The target is sulfur reduction protein DsrE from Bacteria candidate phyla, possibly one domain of the full protein: MLDRWIRQVGVALAVTALGTFAAAEASHLSDNPKKHKIVYQLNEAGIEKARFVLGNIQNHINGVGTQHIEAVELVVFGPALKVFVTKDMDSAVRQILERLQTQGLSFGACGNTMRNFNLTLDQLVEGAKPLPQGGVVRLMELQEQGYINIHP

The starting binder is a helical minibinder of 93 residues: MNYFEELLEELQRLAEAKDYRGIRRFLRRVARRARRALDDSDYRNLKRIVKYLLEELEEGNFEVVRRLAKIFIRALRDAAERAARRAADDDDD

Here is the predicted structure of the unmutated complex.
């Protein structure tokens, strides 16, 4: 029974994708508080901007509470991606990002930007996933899945 | 080698081997122990990481799963340390 939790999480992920339809059908909103799906954009160069956006994500999680967050992703494209090259990463940015990742933040690195800068996945922060079709395609896809898009 | 380092190496080995069912079994075993040991907030955070791992696994992205293993084990270790501190405080009663 307890061994089924990860299989139930796997089924719940599939049901959550299909559950967008079920949530609409169940329309008993007073009994089923909405859990948020959130995507943040970061495309501007600089350590200060990165810290600001990461801080906003942390404030968002704290403000609504972890029980109300279904998914949170950061999509990084353009000059901002260089901030997350592990060899050169600012220690404060690293610490904030690692804290967010242990809270379940997904980190997407724009594949077009990676190619433009000749960056491989091994050079980027741990837990980064490549977005081979690009960051803006990812943003479009997530919004079609009901993610709220925030560009601080 | 400590327990969390062994867990990390096992999950990474499974991902390198593209062992779909082995990864699911591993995550199930660890999550079962985590549900019993962790507070609600730590468990919710771990579940989000597991959700991410399973999404990438279902898409066949084993290299991403291998890299996410470090995030997963770090989250588990940090949460287990918090749980151990709570148990020590309770033993003072």

The site on the target spans a loop carrying T66, Q67, I69 and E70, a helical stretch at Q101 to Q103, and strand residue S106. It continues from helical L121 and D122 through the L124 to A128 loop to K129. The binder meets it with helices 3 and 4. All structures and effects described here are computed, and none rests on a binding measurement. Each design is compared with the baseline, the best design up to that point.

Design 1 is R48Y+K70R. Binder R48, on helix 3, hydrogen bonds to the backbone of target T66, I69 and Q103 and lies against E70, while binder K70, on helix 4, forms a salt bridge with target E126. The predicted effect is strongly negative, and no reliable binding mode emerges. Tyrosine cannot reproduce arginine's several hydrogen bonds, a plausible cause, although this pair does not separate the two changes.

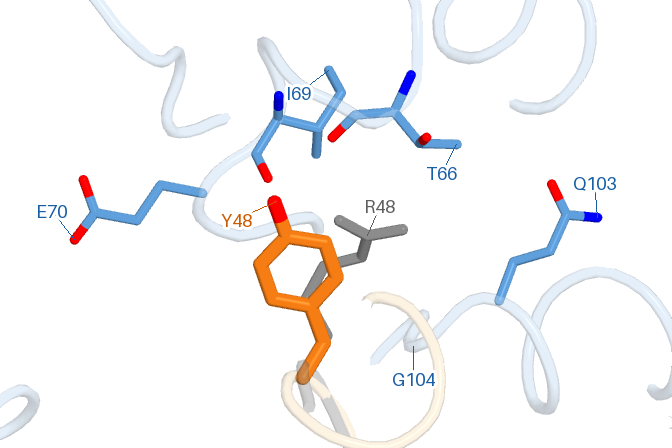
R48Y with target T66, I69, E70, Q103 and G104, showing the old side chain in gray, the new one in orange and target residues in blue. The close-ups each come from a single predicted structure, whose polar contacts are dashed; the discussion ignores those that don't recur across predictions.

Design 2 is E55Y, at a helix 3 position with no persistent target contact. The change has a large negative predicted effect, leaving the binder without a dependable placement. No lost contact explains this, though a bulky ring near the interface may be hard to accommodate.

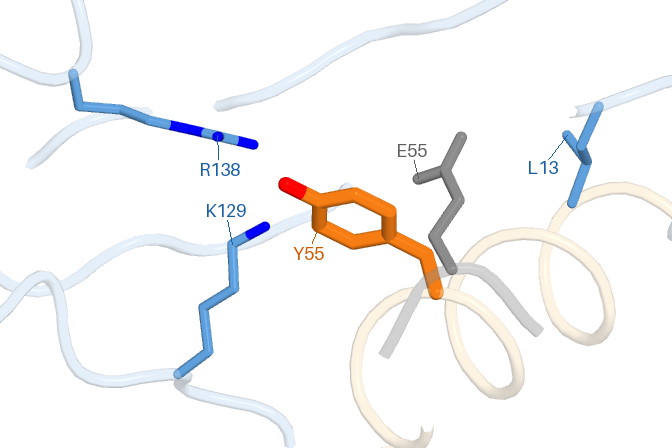
E55Y with target L13, K129 and R138.

Design 3, R67V+I71N, alters helix 4. Binder R67 hydrogen bonds to the backbone of target L121, L124 and V125, rests on L121 and pairs with D122, and binder I71 leans on target Q101. The prediction is sharply negative, with no well-defined complex. Valine has no side-chain donors and asparagine offers less nonpolar surface than isoleucine, so either change could be responsible.

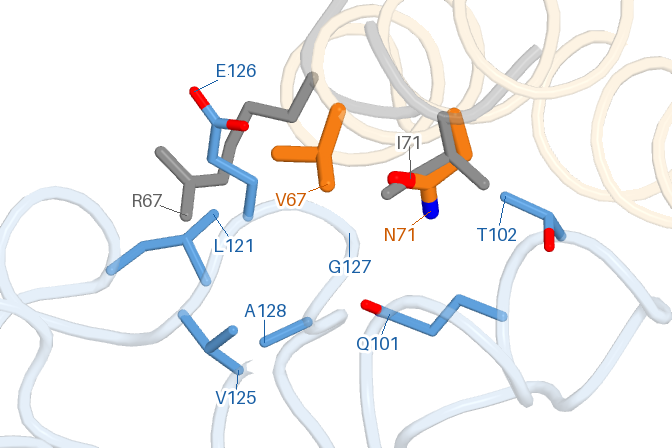
R67V+I71N with target Q101, T102, L121 and V125 to A128.

Design 4 is Y43V+R66Y, on helices 3 and 4, where neither original residue holds a steady contact with the target. The predicted effect is markedly negative. The binder moves, bringing its Y66 against target I6, its L27 against T16 and its E63 against L121, while V43 stays out of contact. Binder R67 loses its salt bridge to target D122, and binder L68 leaves G127. The new packing seems a poor substitute for the earlier fit, but neither change can be singled out.

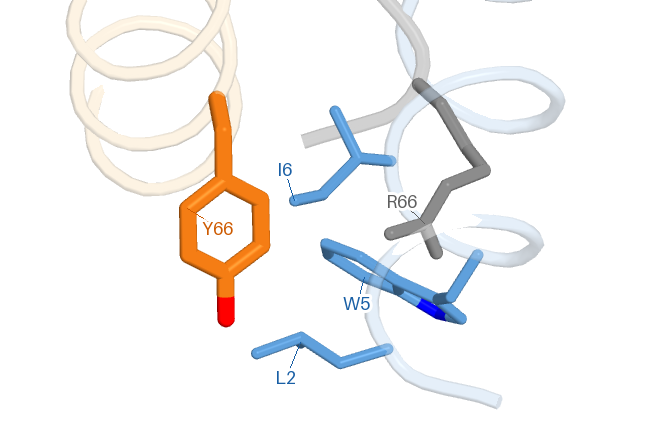
R66Y with target L2, W5 and I6.

Design 5, L27D+A31V, changes two helix 2 residues that have no regular contact with the target. Its predicted effect is also strongly negative, and the binder's position becomes uncertain. The contacts offer no explanation. Aspartate and valine both suit helices less well than the residues they replace, so the binder's own fold may suffer.

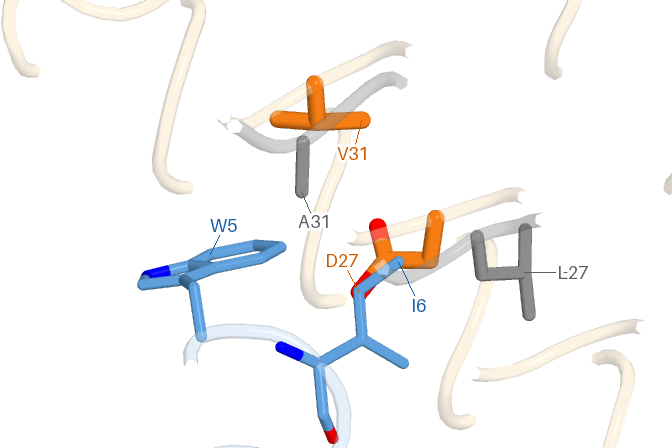
L27D+A31V with target W5 and I6.

Design 6 combines R24Q on helix 2 with E55Y on helix 3. Neither old side chain engages the target consistently. A large negative effect is predicted, with no trustworthy arrangement of the two chains. E55Y does this alone, so the result shows only that R24Q does not rescue it.

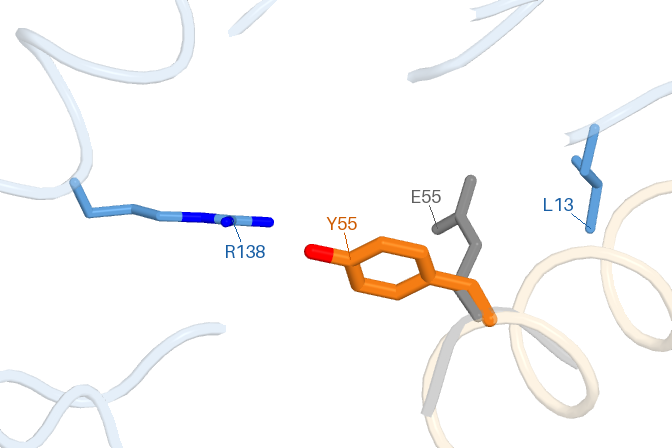
E55Y with target L13 and R138.

Design 7 is K70Q, replacing the binder lysine that lies against target E126 and forms a salt bridge with it. The predicted effect is heavily negative, and no credible docked structure results. Glutamine removes the charge and puts a polar amide on a shorter chain, and this design cannot tell which difference matters.

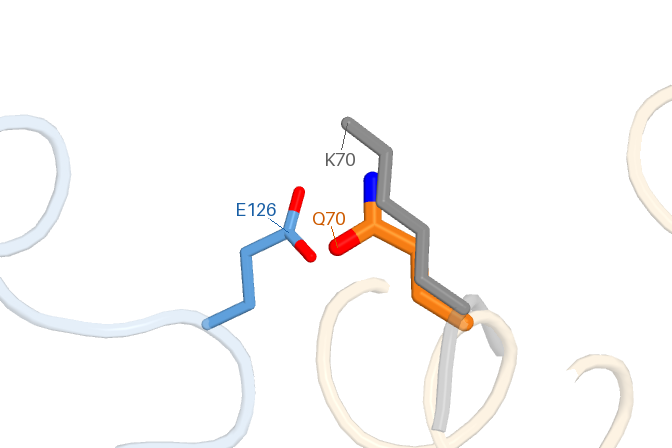
K70Q with target E126.

Design 8 is R48Y alone, at the arginine that bonds to the backbone of target T66, I69 and Q103. The effect is predicted to be strongly negative, again without a settled binding mode. This change is therefore enough to account for design 1. Arginine probably ties the target's loop and helix end together through their carbonyl oxygens, which a rigid ring with one hydroxyl cannot do.

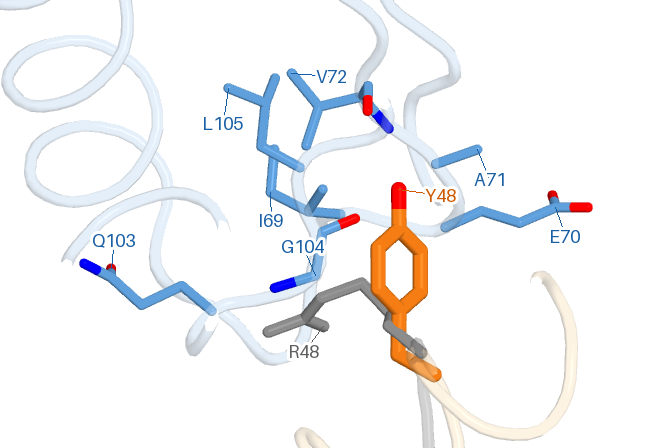
R48Y with target I69 to V72 and Q103 to L105.

Design 9 is R32N, at a helix 2 residue without a lasting target contact. The predicted effect is neutral, and the starting sequence remains the baseline. The binder shifts, but N32 finds no steady partner either, consistent with a position outside the interface.

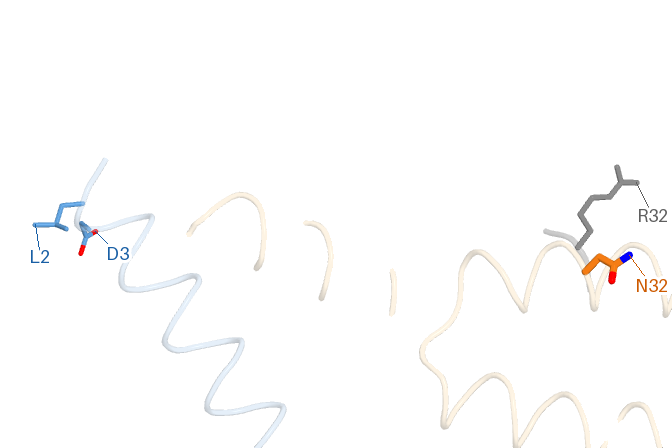
R32N with target L2 and D3.

Design 10 is D39S+Y52Q. Binder D39 sits in a loop with no stable target contact, whereas Y52, on helix 3, hydrogen bonds to target S106 and packs against S106 and K129. The predicted effect is positive, and this design becomes the baseline. Q52 still touches target S106 and now hydrogen bonds to the backbone of G104, while S39 makes no steady contact. As the binder resettles, its R67 gives up the salt bridge to target D122, so that pairing appears dispensable. A slimmer, flexible amide may fit beside the target backbone better than a ring, but a contribution from D39S cannot be excluded.

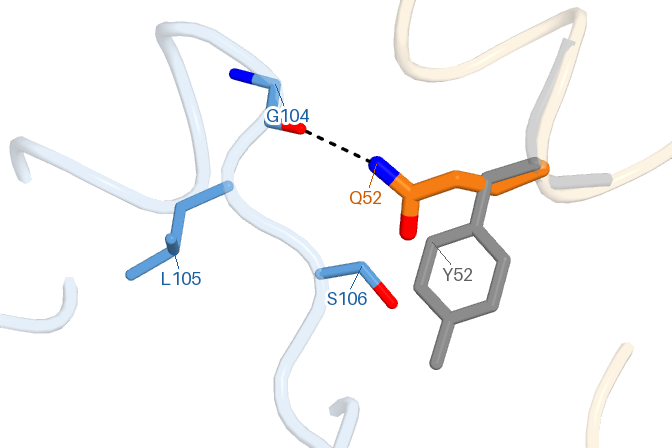
Y52Q with target G104, L105 and S106.

Design 11 is K51R, at a helix 3 lysine that only grazes target E70. Little or no effect is predicted, and the change is not kept. In a shifted complex, R51 forms a salt bridge with target E70 and contacts A71. An ion pair at the edge of the site may gain little over the water it displaces.

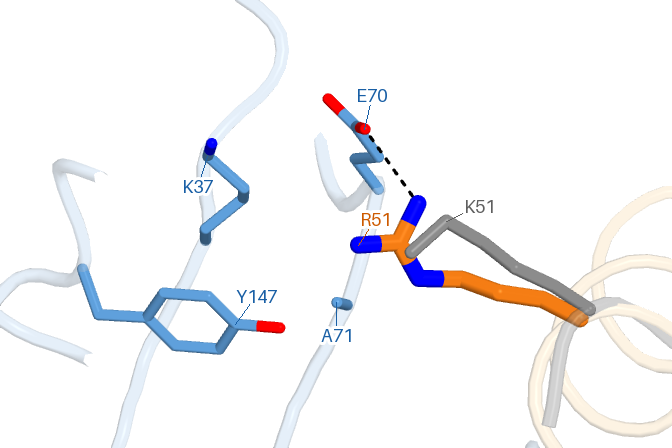
K51R with target K37, E70, A71 and Y147.

Design 12 is R35K, on helix 2 and clear of the target. The prediction is essentially unchanged, so the baseline stands. The binder moves, but the lysine also stays out of contact, as might be expected of a swap that preserves charge away from the site.

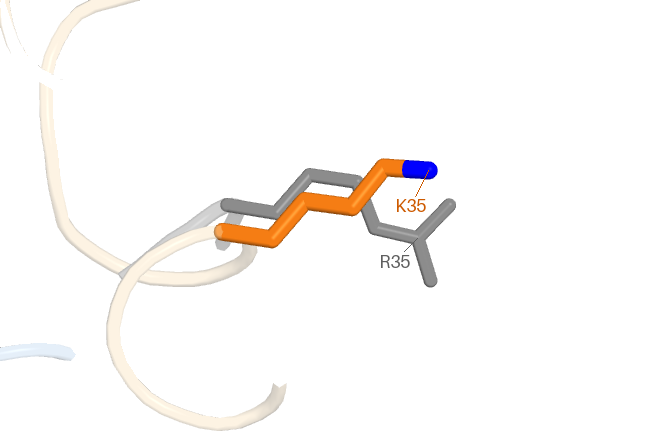
R35K, with no target residue near enough to be drawn.

Design 13 is K70L, at the lysine that packs and pairs with target E126. Here the predicted effect is neutral, and the lysine is retained. With the binder repositioned, L70 still rests on target E126 without a salt bridge. Charge is thus not essential on this baseline, and nonpolar contact may be what lysine and leucine supply better than glutamine. The inference is tentative because K70Q was made on the starting sequence.

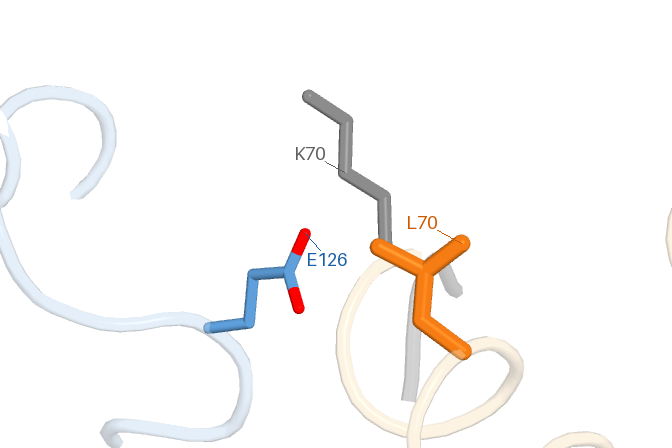
K70L with target E126.

Design 14 is R44A. In the baseline this helix 3 arginine hydrogen bonds to target T66 and lies against T66 and Q67. A positive effect is predicted, and R44A joins D39S+Y52Q in the new baseline. A44 keeps the packing on both target residues. The binder shifts so that its N45 and R48 each gain a hydrogen bond to target T66 and R48 packs against I69, while binder S41 loses its bond to T66. The small, helix-favoring side chain probably lets helix 3 seat better against the loop, where its neighbors take over the hydrogen bonding.

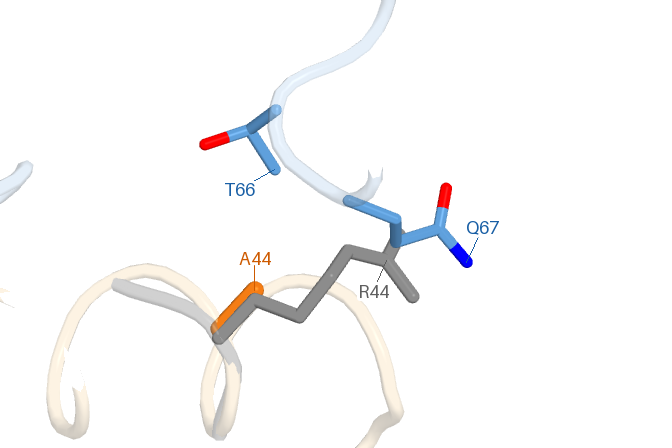
R44A with target T66 and Q67.

Design 15 is D89R, near the end of helix 4 and away from the target. The predicted effect is negligible, and the change is dropped. Although the binder's placement varies, R89 gains no contact, so the charge reversal is probably too remote to matter.

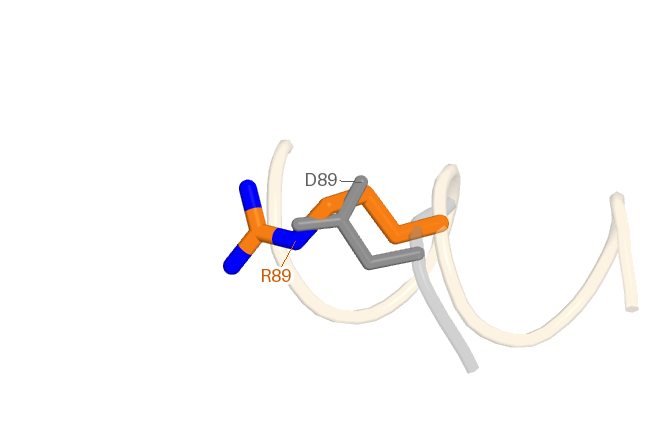
D89R, with no target residue close enough to appear.

Design 16 is A37D+N45S. Binder A37, on helix 2, has no steady target contact, and N45, on helix 3, hydrogen bonds to target T66 and touches T66 and Q103. The pair is neutral in the prediction and is not adopted. After a shift, S45 retains only the contact with target Q103, and D37 has none. The bond from position 45 to T66 therefore seems optional, perhaps because binder R48 also holds that loop.

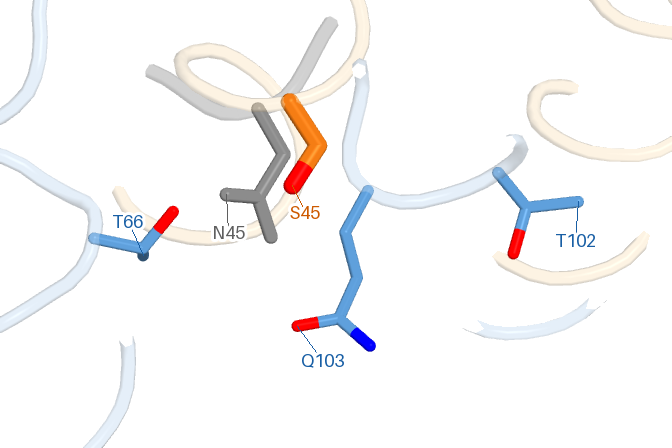
N45S with target T66, T102 and Q103.

Design 17 is R35K+D40K. Binder R35 is out of contact, while D40, at the start of helix 3, rests on target Q67. No appreciable effect is predicted, which leaves the baseline in place. K40 keeps that contact, binder K35 makes none, and a shift gives binder R74 a salt bridge to target E126. Position 40 appears to accept either charge, reasonably so beside an uncharged glutamine.

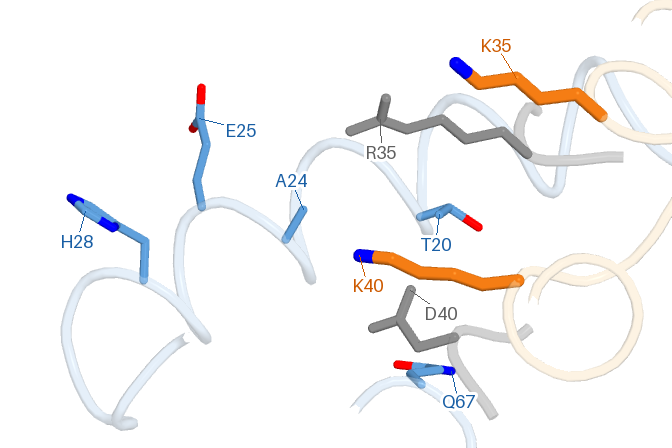
R35K+D40K with target T20, A24, E25, H28 and Q67.

Design 18 is R67Y. In the baseline, binder R67 hydrogen bonds to the backbone of target L121, L124 and V125 and packs against L121. The predicted effect is strongly negative, and the complex can no longer be modelled with confidence. Tyrosine offers bulk but not several donors, which suggests that the backbone bonds are what matter. That reading also fits the valine in design 3.

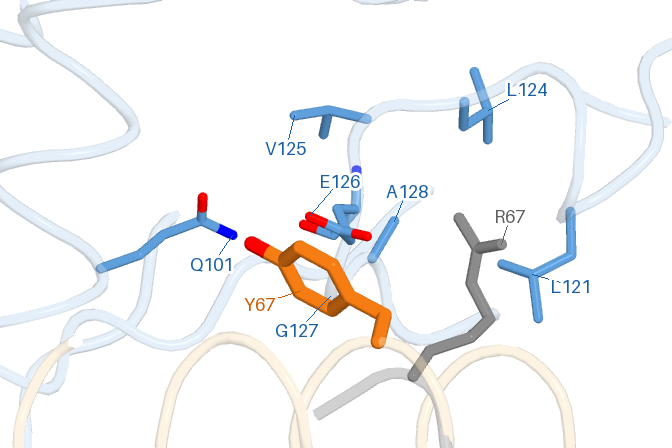
R67Y with target Q101, L121 and L124 to A128.

The best design overall is design 14, carrying D39S+R44A+Y52Q. Its predicted effect relative to the start is strongly positive, and its interface is modelled with confidence. Its sequence is: MNYFEELLEELQRLAEAKDYRGIRRFLRRVARRARRALSDSDYANLKRIVKQLLEELEEGNFEVVRRLAKIFIRALRDAAERAARRAADDDDD

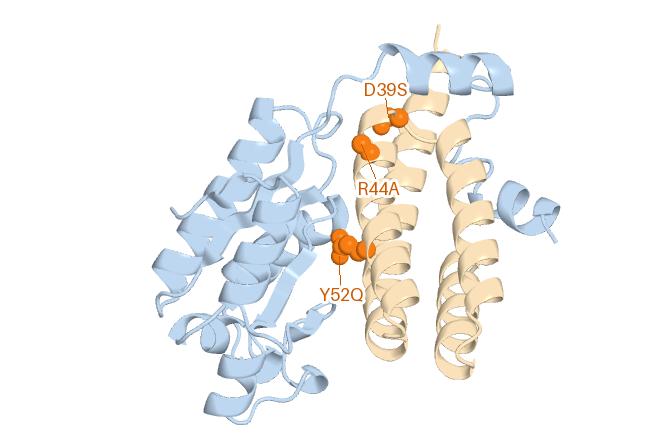
The whole final complex, with the target in pale blue, the binder in pale orange and side chains that differ from the start as orange spheres.

For this target, the predictions favor two binder arginines that bond to backbone: R48 at target T66, I69 and Q103, and R67 at target L121, L124 and V125. They favor a small residue, alanine, at binder position 44 against the T66 and Q67 loop. Glutamine at position 52 beside target G104 and S106 is also favored, though it was tested only with D39S. Position 70 accepts lysine or leucine against target E126. The modelled interface is completed by binder I49, L68, I71, R74 and A75 packing on target Q101, T102 and G127, and by binder E56 pairing with target K129, none of which was varied alone.

Additional salt bridges at the rim bring no predicted gain, and binder positions 32, 35, 40, 45, 51 and 89 tolerate the changes tried. The predictions argue against tyrosine at 48, 55 or 67, glutamine at 70, and the pairs R67V+I71N, Y43V+R66Y and L27D+A31V. A residue with no target contact is not necessarily free to change.